# Fitting a minibinder to a Gordonibacter helix-turn-helix regulator

The site on this helix-turn-helix transcriptional regulator from Gordonibacter sp. poses a mixed chemical problem. Leucine, methionine, phenylalanine and proline form an elongated greasy surface, broken by charged side chains and by loops with exposed backbone. A binder has to cover the hydrocarbon while satisfying any polar groups it takes out of water. All structures and binding outcomes here are computer predictions, and none has been measured experimentally.

Target sequence: MLTIAAVFALNESTFAQRRIFADLDLSMPEQSMFASIDAGCTTLGQQRGLTTREVEVLQLLCKGRSTSYIAESLFISENTVRSHAKHIYAKLDVHSKQKILDLIAAH

Starting minibinder, 76 residues: SDEEDRRVRERAFRLFAEKRGRRIVRFVRRFRRLGLPVTPEEIAKIVAYFEKLYAIAPDDRSRRLVERFIARLLAA

Computed backbone of the complex, before any changes:
């Protein structure tokens, strides 16, 4: 059974088809995954009052990067990374990276 | 720890793959319901995408998830 919405979709089938494939980003799945994680962390950071630097650390934590990788990537010490992580956990009221992923996935 | 970081990567992959796989299968099913063709070129792109996901899957559980979506795509 076709609805009025389905009739409009049939009339715009070329645009719908192009839009769906453009939105899917089928070329680089790992890059698309990282972009999704980045966006989720930015949103969560805005909701919970994280600083810009804390969001940068959070994004790398959610990608499963080691403390040494994060320190090298952001040009800070490993102790500074651990300090940022402690503050992040406190602001998000969580005790594990797994829980952070659950918060991101809920949106 | 290295083990926790690995579990994070595994979980992040599965969450992403689940969301993306559902969106792709829903797209194909919606077109089929509307009587609109999904071209062979579009199917080939989708299959190639799932093959890329399979190649980067971090563990057997993640590979099986991708295989399930390939099967659902072919059944759609």
């Amino acid at each position: 059974m076709l609805t009025i919405a389905a009739v409009f979709a049939l009339n715009e089938s070329t645009f719908a088809q192009r839009r769906i494939f453009a939105d899917l980003d089928l070329s680089m799945p790992e890059q698309s995954m990282f972009a999704s994680i980045d966006a989720g962390c930015t949103t969560l950071g805005q909701q919970r009052g994280l600083t810009t630097r804390e969001v940068e650390v959070l994004q790398l934590l959610c990608k499963g990067r080691s403390t040494s990788y994060i320190a090298e990537s952001l040009f800070i010490s490993e102790n500074t990374v651990r300090s940022h992580a402690k503050h992040i956990y406190a602001k998000l009221d969580v005790h594990s990276k797994q829980k952070i992923l659950d918060l991101i996935a809920a949106h | 720890s290295d083990e926790e970081d690995r579990r994070v990567r595994e979980r992040a992959f599965r969450l992403f793959a689940e969301k993306r796989g559902r969106r792709i299968v829903r797209f194909v099913r919606r077109f089929r319901r509307l009587g609109l063709p999904v071209t062979p070129e579009e199917i080939a792109k989708i299959v190639a995408y799932f093959e890329k996901l399979y190649a980067i899957a971090p563990d057997d559980r993640s590979r099986r998830l991708v295989e399930r979506f390939i099967a659902r795509l072919l059944a759609a």

The binder's helix 1 runs along the site from target K97 to target Q17, while helix 2 lies against target F21, L26 and P29. Each mutant is built on the template, meaning the best design so far, and compared with it. Target residues are labelled as such, and all others belong to the binder.

## The surface around target P29 and M33

L34K with Y49E is predicted to bind more weakly than the template. Y49 in helix 2 covers target L26 and P29, whereas glutamate reaches only L26, and K52 loses its hydrogen bond to the backbone of target S27. Position 34 in helix 1 merely grazes the target with either side chain. Losing the ring's cover is a plausible cost, though neither swap is tested alone.

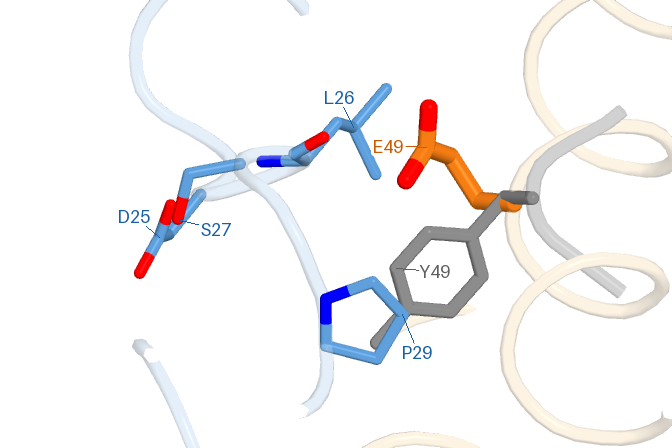
Y49E beside target L26, S27 and P29, with the old side chain gray, the new one orange and target residues blue, as in all the close-ups. Throughout, dashed lines are the polar contacts of just the one model drawn; the text goes by what most predictions agree on, which may be fewer bonds.

Binding is evaluated for R9F, L36A and Y49F, which together hurt it in the prediction. In helix 1, R9 gives up a hydrogen bond to the backbone of target G64, and the phenylalanine settles against target M33 and F34. F49 keeps the tyrosine's contacts, although L53 comes off target P29. Loop position 36 stays peripheral. The added greasy contact may not repay the lost hydrogen bond.

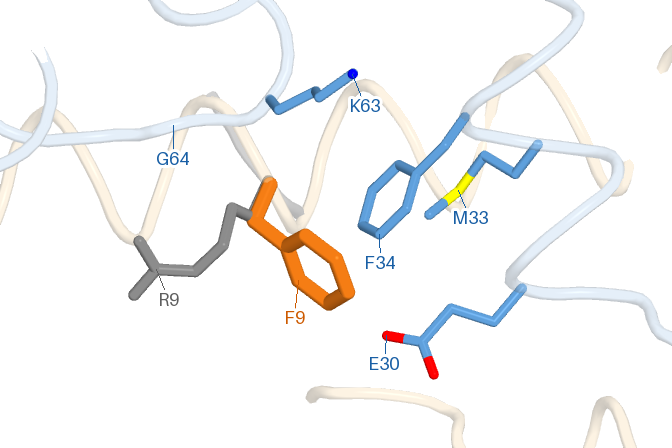
R9F with target M33, F34 and G64.

## Helix 1 and the target's loops

Once V8L and R20F are made, the predicted interaction is severely undermined, and no reliable bound structure emerges. In the template, V8 nestles against target C62, G64 and K97, and R20 hydrogen-bonds to the backbone of target L24. Leucine may crowd the first spot, and a phenylalanine side chain cannot supply the hydrogen bond at the second.

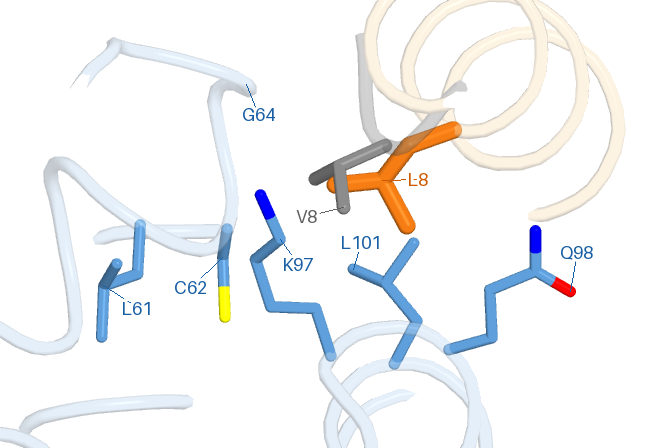
V8L among target C62, G64 and K97.

Under A12Y and R20Q, predicted affinity goes down sharply, again without a dependable pose. A12 presents just a methyl group to target L101, so a rigid tyrosine ring may be too much for the space. Glutamine can still donate hydrogen bonds but is shorter than R20, and its share of the loss is unknown.

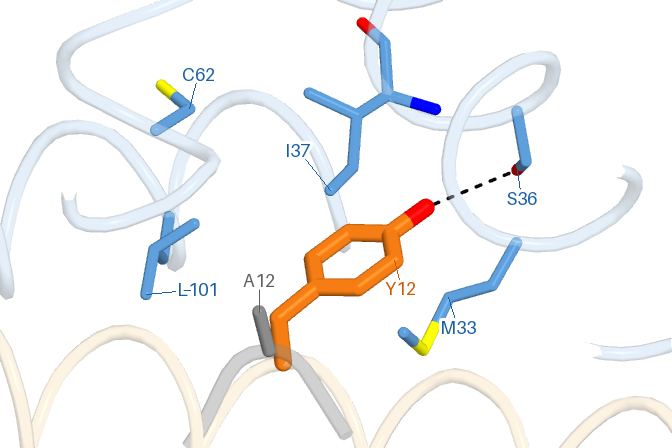
A12Y near target M33, I37 and L101.

Relative to the template, R9K with K52P greatly weakens the modelled association and leaves the binder's placement uncertain. Both original residues hydrogen-bond to target backbone, R9 at target G64 and K52 at target S27. Lysine keeps arginine's charge but lacks its reach and fan of donors. Proline cannot make the side-chain bond and is likely to distort helix 2.

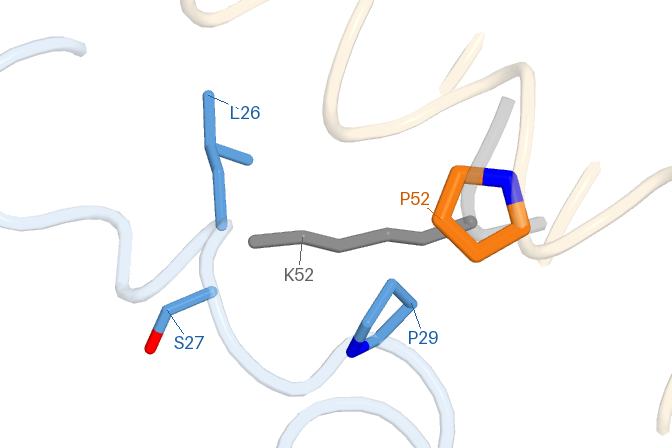
K52P next to target L26, S27 and P29.

A12F with Y49K comes out far weaker than the template in the prediction, with no trustworthy complex to inspect. A second aromatic at position 12 fits the idea that a ring is awkward beside target L101. However, lysine also removes the ring covering target L26 and P29, which could account for the loss.

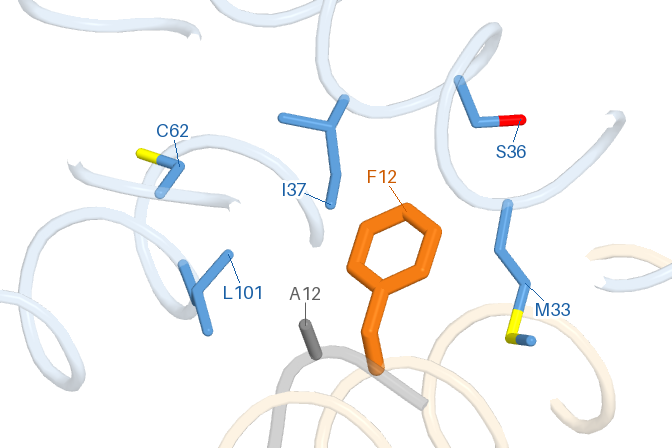
A12F near target M33, I37 and L101.

Evaluating D5E, A12L and Y49K shows badly hurt predicted binding and no settled pose. D5 rests on target G64 and forms a salt bridge with target K97, a geometry that glutamate's extra carbon could disturb. Since Y49K is present again, the result says little about leucine at position 12.

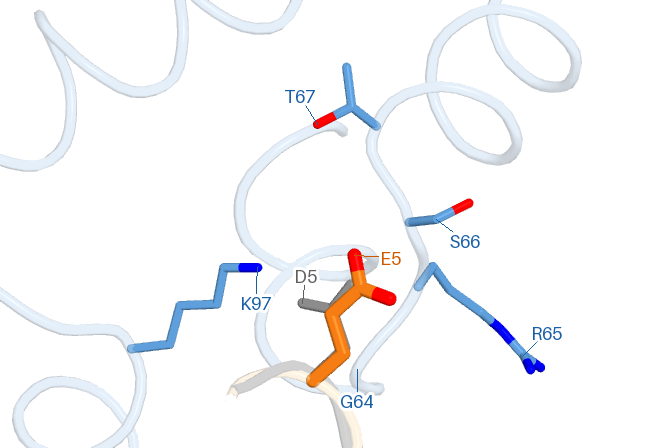
D5E near target G64 and K97, with the mutant laid onto the earlier design's pose.

## The rim of the interface

Once P37R and K45E are made, the modelled interaction is preserved at about the template's level, and the template stays. Loop position 37, previously without a steady partner, hydrogen-bonds through its backbone to target Q17. K45 in helix 2 only brushes target L26, while E45 forms a salt bridge with target R18 and touches target F21. Other contacts go, including the bond from K52 to target S27, so gains and losses may cancel.

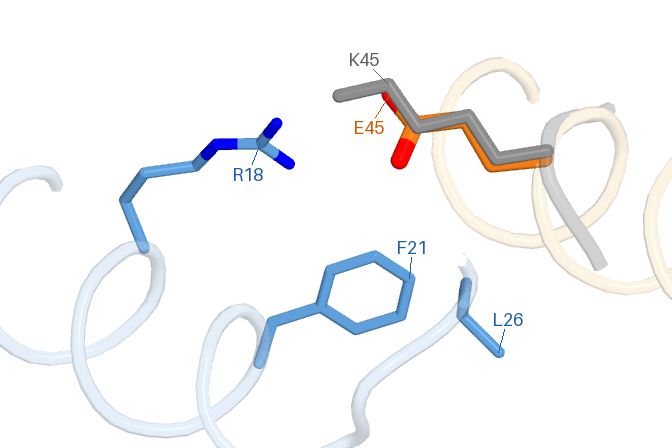
K45E with target R18, F21 and L26.

Under E4Y and L36V, expected affinity drops steeply, and the model finds no convincing pose. E4, at the start of helix 1, lies against target K97, where a negative charge should be more welcome than a bulky ring. L36 hardly meets the target, so valine might instead act on the binder's own loop.

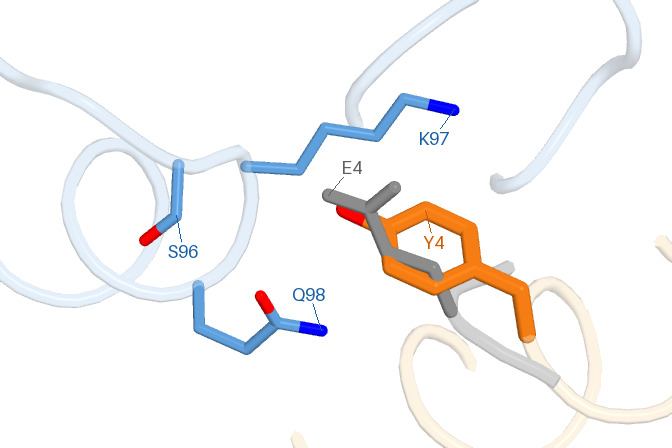
E4Y beside target S96, K97 and Q98.

Relative to the template, R7Y with E42V weakens the predicted association. Y7 in helix 1 turns a glancing contact with target Q98 into packing and a hydrogen bond. In helix 2, E42 lies on target F21, whereas valine meets target Q17, which also gains bonds to the backbone of P37 and T39. Leaving target F21 may cost something, but the contacts do not clearly explain the loss.

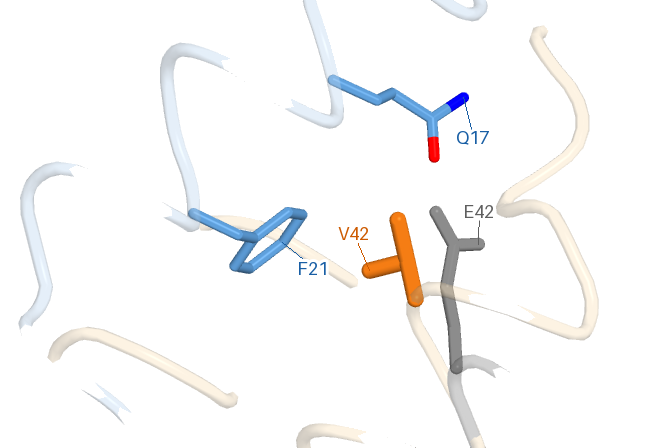
E42V with target Q17 and F21.

## The hydrophobic strip and its polar flanks

L34Y with Y49V is weaker than the template by prediction. Y34 finds no steady partner. Like glutamate earlier, V49 keeps target L26 but misses target P29, and the bond from K52 to target S27 again disappears. This suggests that hydrophobicity without reach is insufficient at position 49.

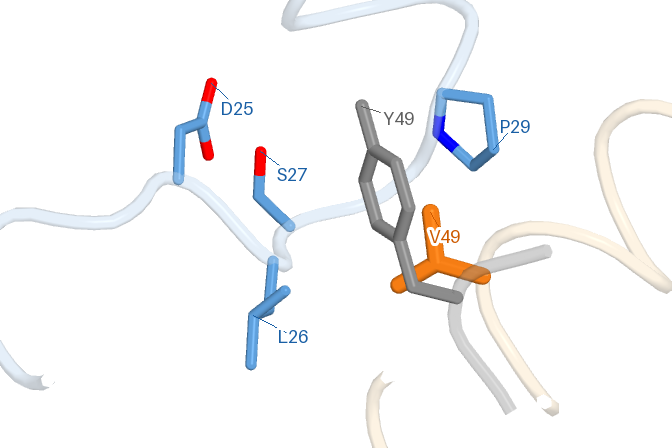
Y49V beside target L26, S27 and P29.

Binding is next evaluated for F16V and Y49N, which hurt it in the model. F16, midway along helix 1, lies on target S32 and M33, while valine touches target M33 and I37. N49 abandons target L26 and P29 for a backbone hydrogen bond and packing at target L24. A12 also loses target L101, suggesting that the binder sits differently without the two rings.

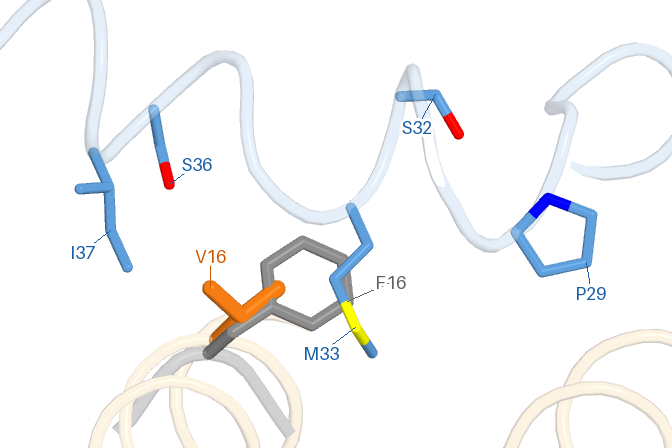
F16V among target S32, M33 and I37.

Once F27T and K52Q are made, the predicted interaction is strengthened, and this mutant becomes the template. F27 in helix 1 covers target I20 and F21, while the smaller threonine rests on target L24. Q52 keeps target P29 but drops the bond to target S27, so that bond is evidently dispensable. R20 and R23 gain hydrogen bonds to the backbone of target D25 and D23, respectively. Removing the ring may let helix 1 settle against this loop, though the two swaps share the credit.

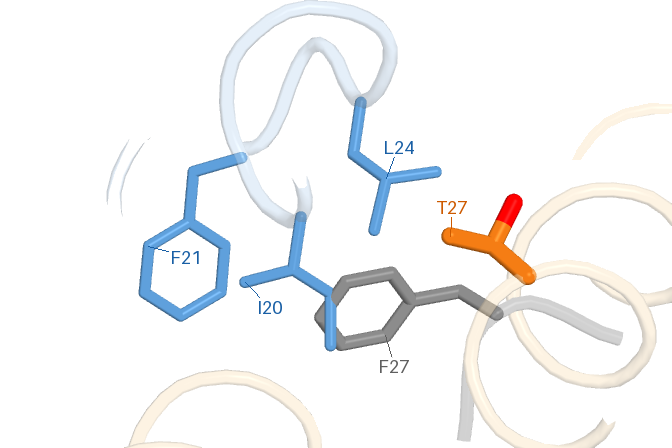
F27T with target I20, F21 and L24.

Under A12L, R20Q and L53M, predicted affinity goes up, and all three are carried forward. Where alanine touches only target L101, leucine reaches target M33, F34, I37, K63 and L101, apparently filling a hydrophobic hollow. Q20 keeps the backbone bond to target D25 but gives up arginine's salt bridge to it. M53 stays on target P29, and I24 gains target L26. Leucine is the likeliest contributor, but it is not isolated. A12L and R20Q each appear in an earlier losing mutant, so the accompanying swaps or the changed template evidently matter.

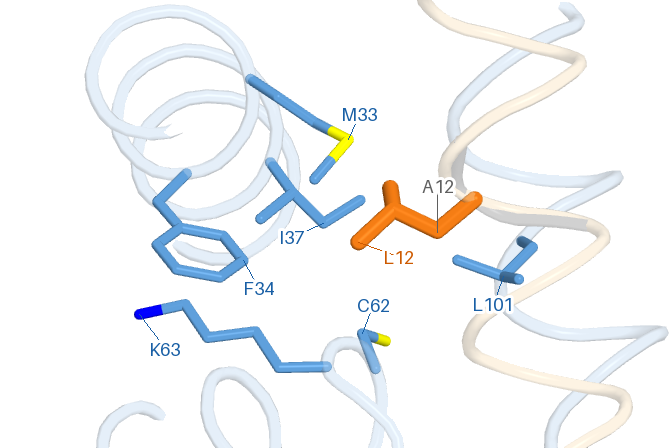
A12L among target M33, F34, I37, K63 and L101.

Relative to the template, R11Q with F31Y strengthens the modelled association, and both helix 1 swaps are kept. Q11 still lies against target Q98 and L101, replacing a salt bridge to target D102 with hydrogen bonds to that residue and to the backbone of target Q98. F31 has no steady contact in this template, whereas tyrosine packs against target R19, I20 and D23 and hydrogen-bonds to target D23 and the backbone of target R19. Its hydroxyl plausibly anchors the ring at this polar edge. V28 also gains target I20, and E42 forms a salt bridge with target R19.

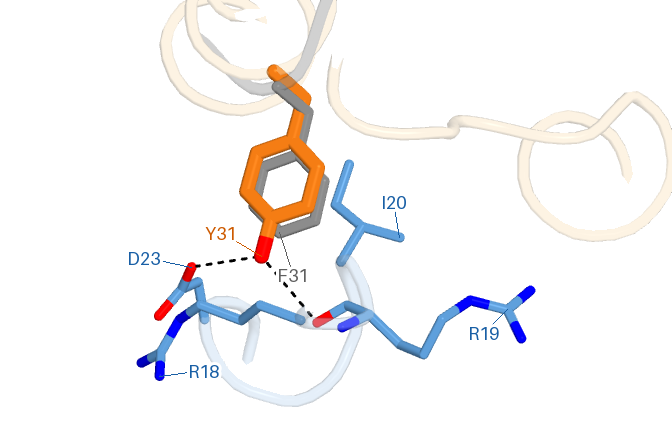
F31Y with target R19, I20 and D23.

F16M with Q52E is predicted to be far weaker than the template. F16 now spans target P29, S32 and M33, but methionine, like valine before it, touches only target M33 and I37. E52 stays on target P29 while I56 slips off it. Poorer cover of this proline may explain the drop, and the new negative charge near target E30 could add to it.

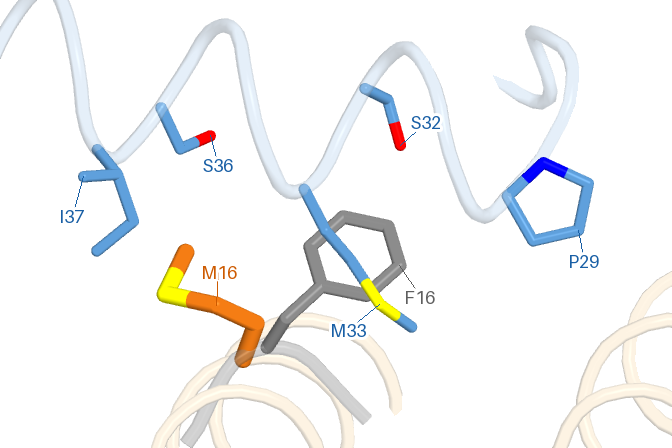
F16M among target P29, S32, M33 and I37.

Evaluating E4S and K45M shows that they strongly hurt predicted binding. E4 lies against target K97, while S4 instead hydrogen-bonds through its backbone to target Q98. Lysine and methionine at position 45 both touch target F21. These small contact changes do not account for so large a loss, although both mutants that remove the acid at position 4 do poorly, hinting that its attraction to target K97 matters.

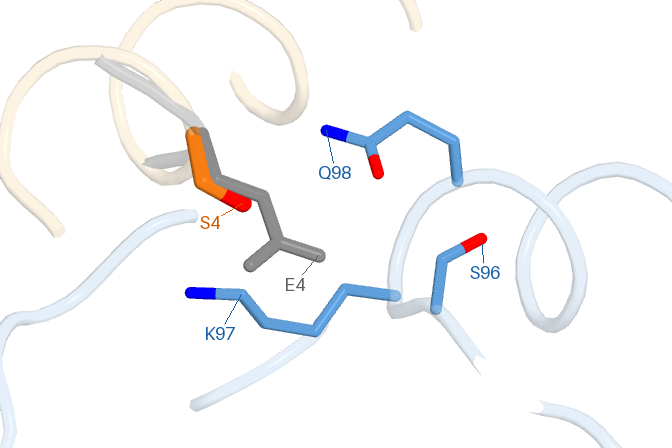
E4S beside target S96, K97 and Q98.

## What the target wants from a binder

The best design carries R11Q, A12L, R20Q, F27T, F31Y, K52Q and L53M. It is predicted to bind far better than the starting design, with a confidently modelled interface.

Final sequence: SDEEDRRVREQLFRLFAEKQGRRIVRTVRRYRRLGLPVTPEEIAKIVAYFEQMYAIAPDDRSRRLVERFIARLLAA

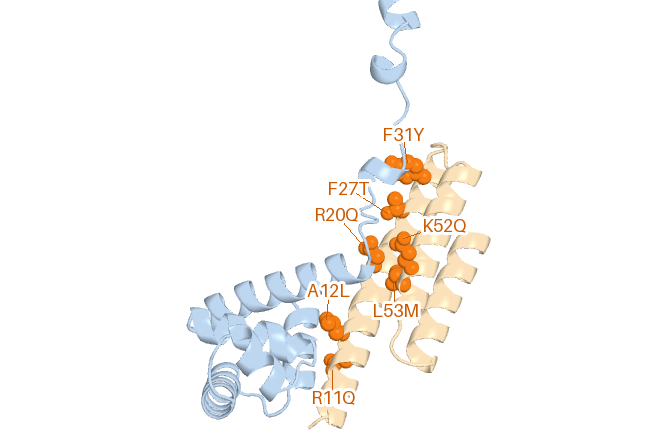
The final complex, with the target pale blue, the binder pale orange and side chains that differ from the start shown as orange spheres.

Because every mutant combines swaps, preferences at single positions remain inferences. In the hydrophobic centre, the predictions favor compact V8 against target C62, leucine at 12 between target M33 and L101, phenylalanine at 16 across target P29 to M33, and tyrosine at 49 over target L26 and P29.

Around that centre, they favor well-placed polar groups: acidic E4 and D5 by target K97, R9 at the backbone of target G64, and Q11 at target Q98 and D102. Further along helix 1, hydrogen-bond donors at 20 and 23 meet the backbone of target D25 and D23, small T27 sits by target I20 and L24, and Y31 bonds to target R19 and D23.

The predictions argue against rings at 12, loss of the ring at 16, replacement of R9 or Y49, removal of the acid at 4, and proline or glutamate at 52. Extra contacts at the rim do not by themselves improve predicted binding, and the favored designs add theirs while keeping the hydrophobic centre covered.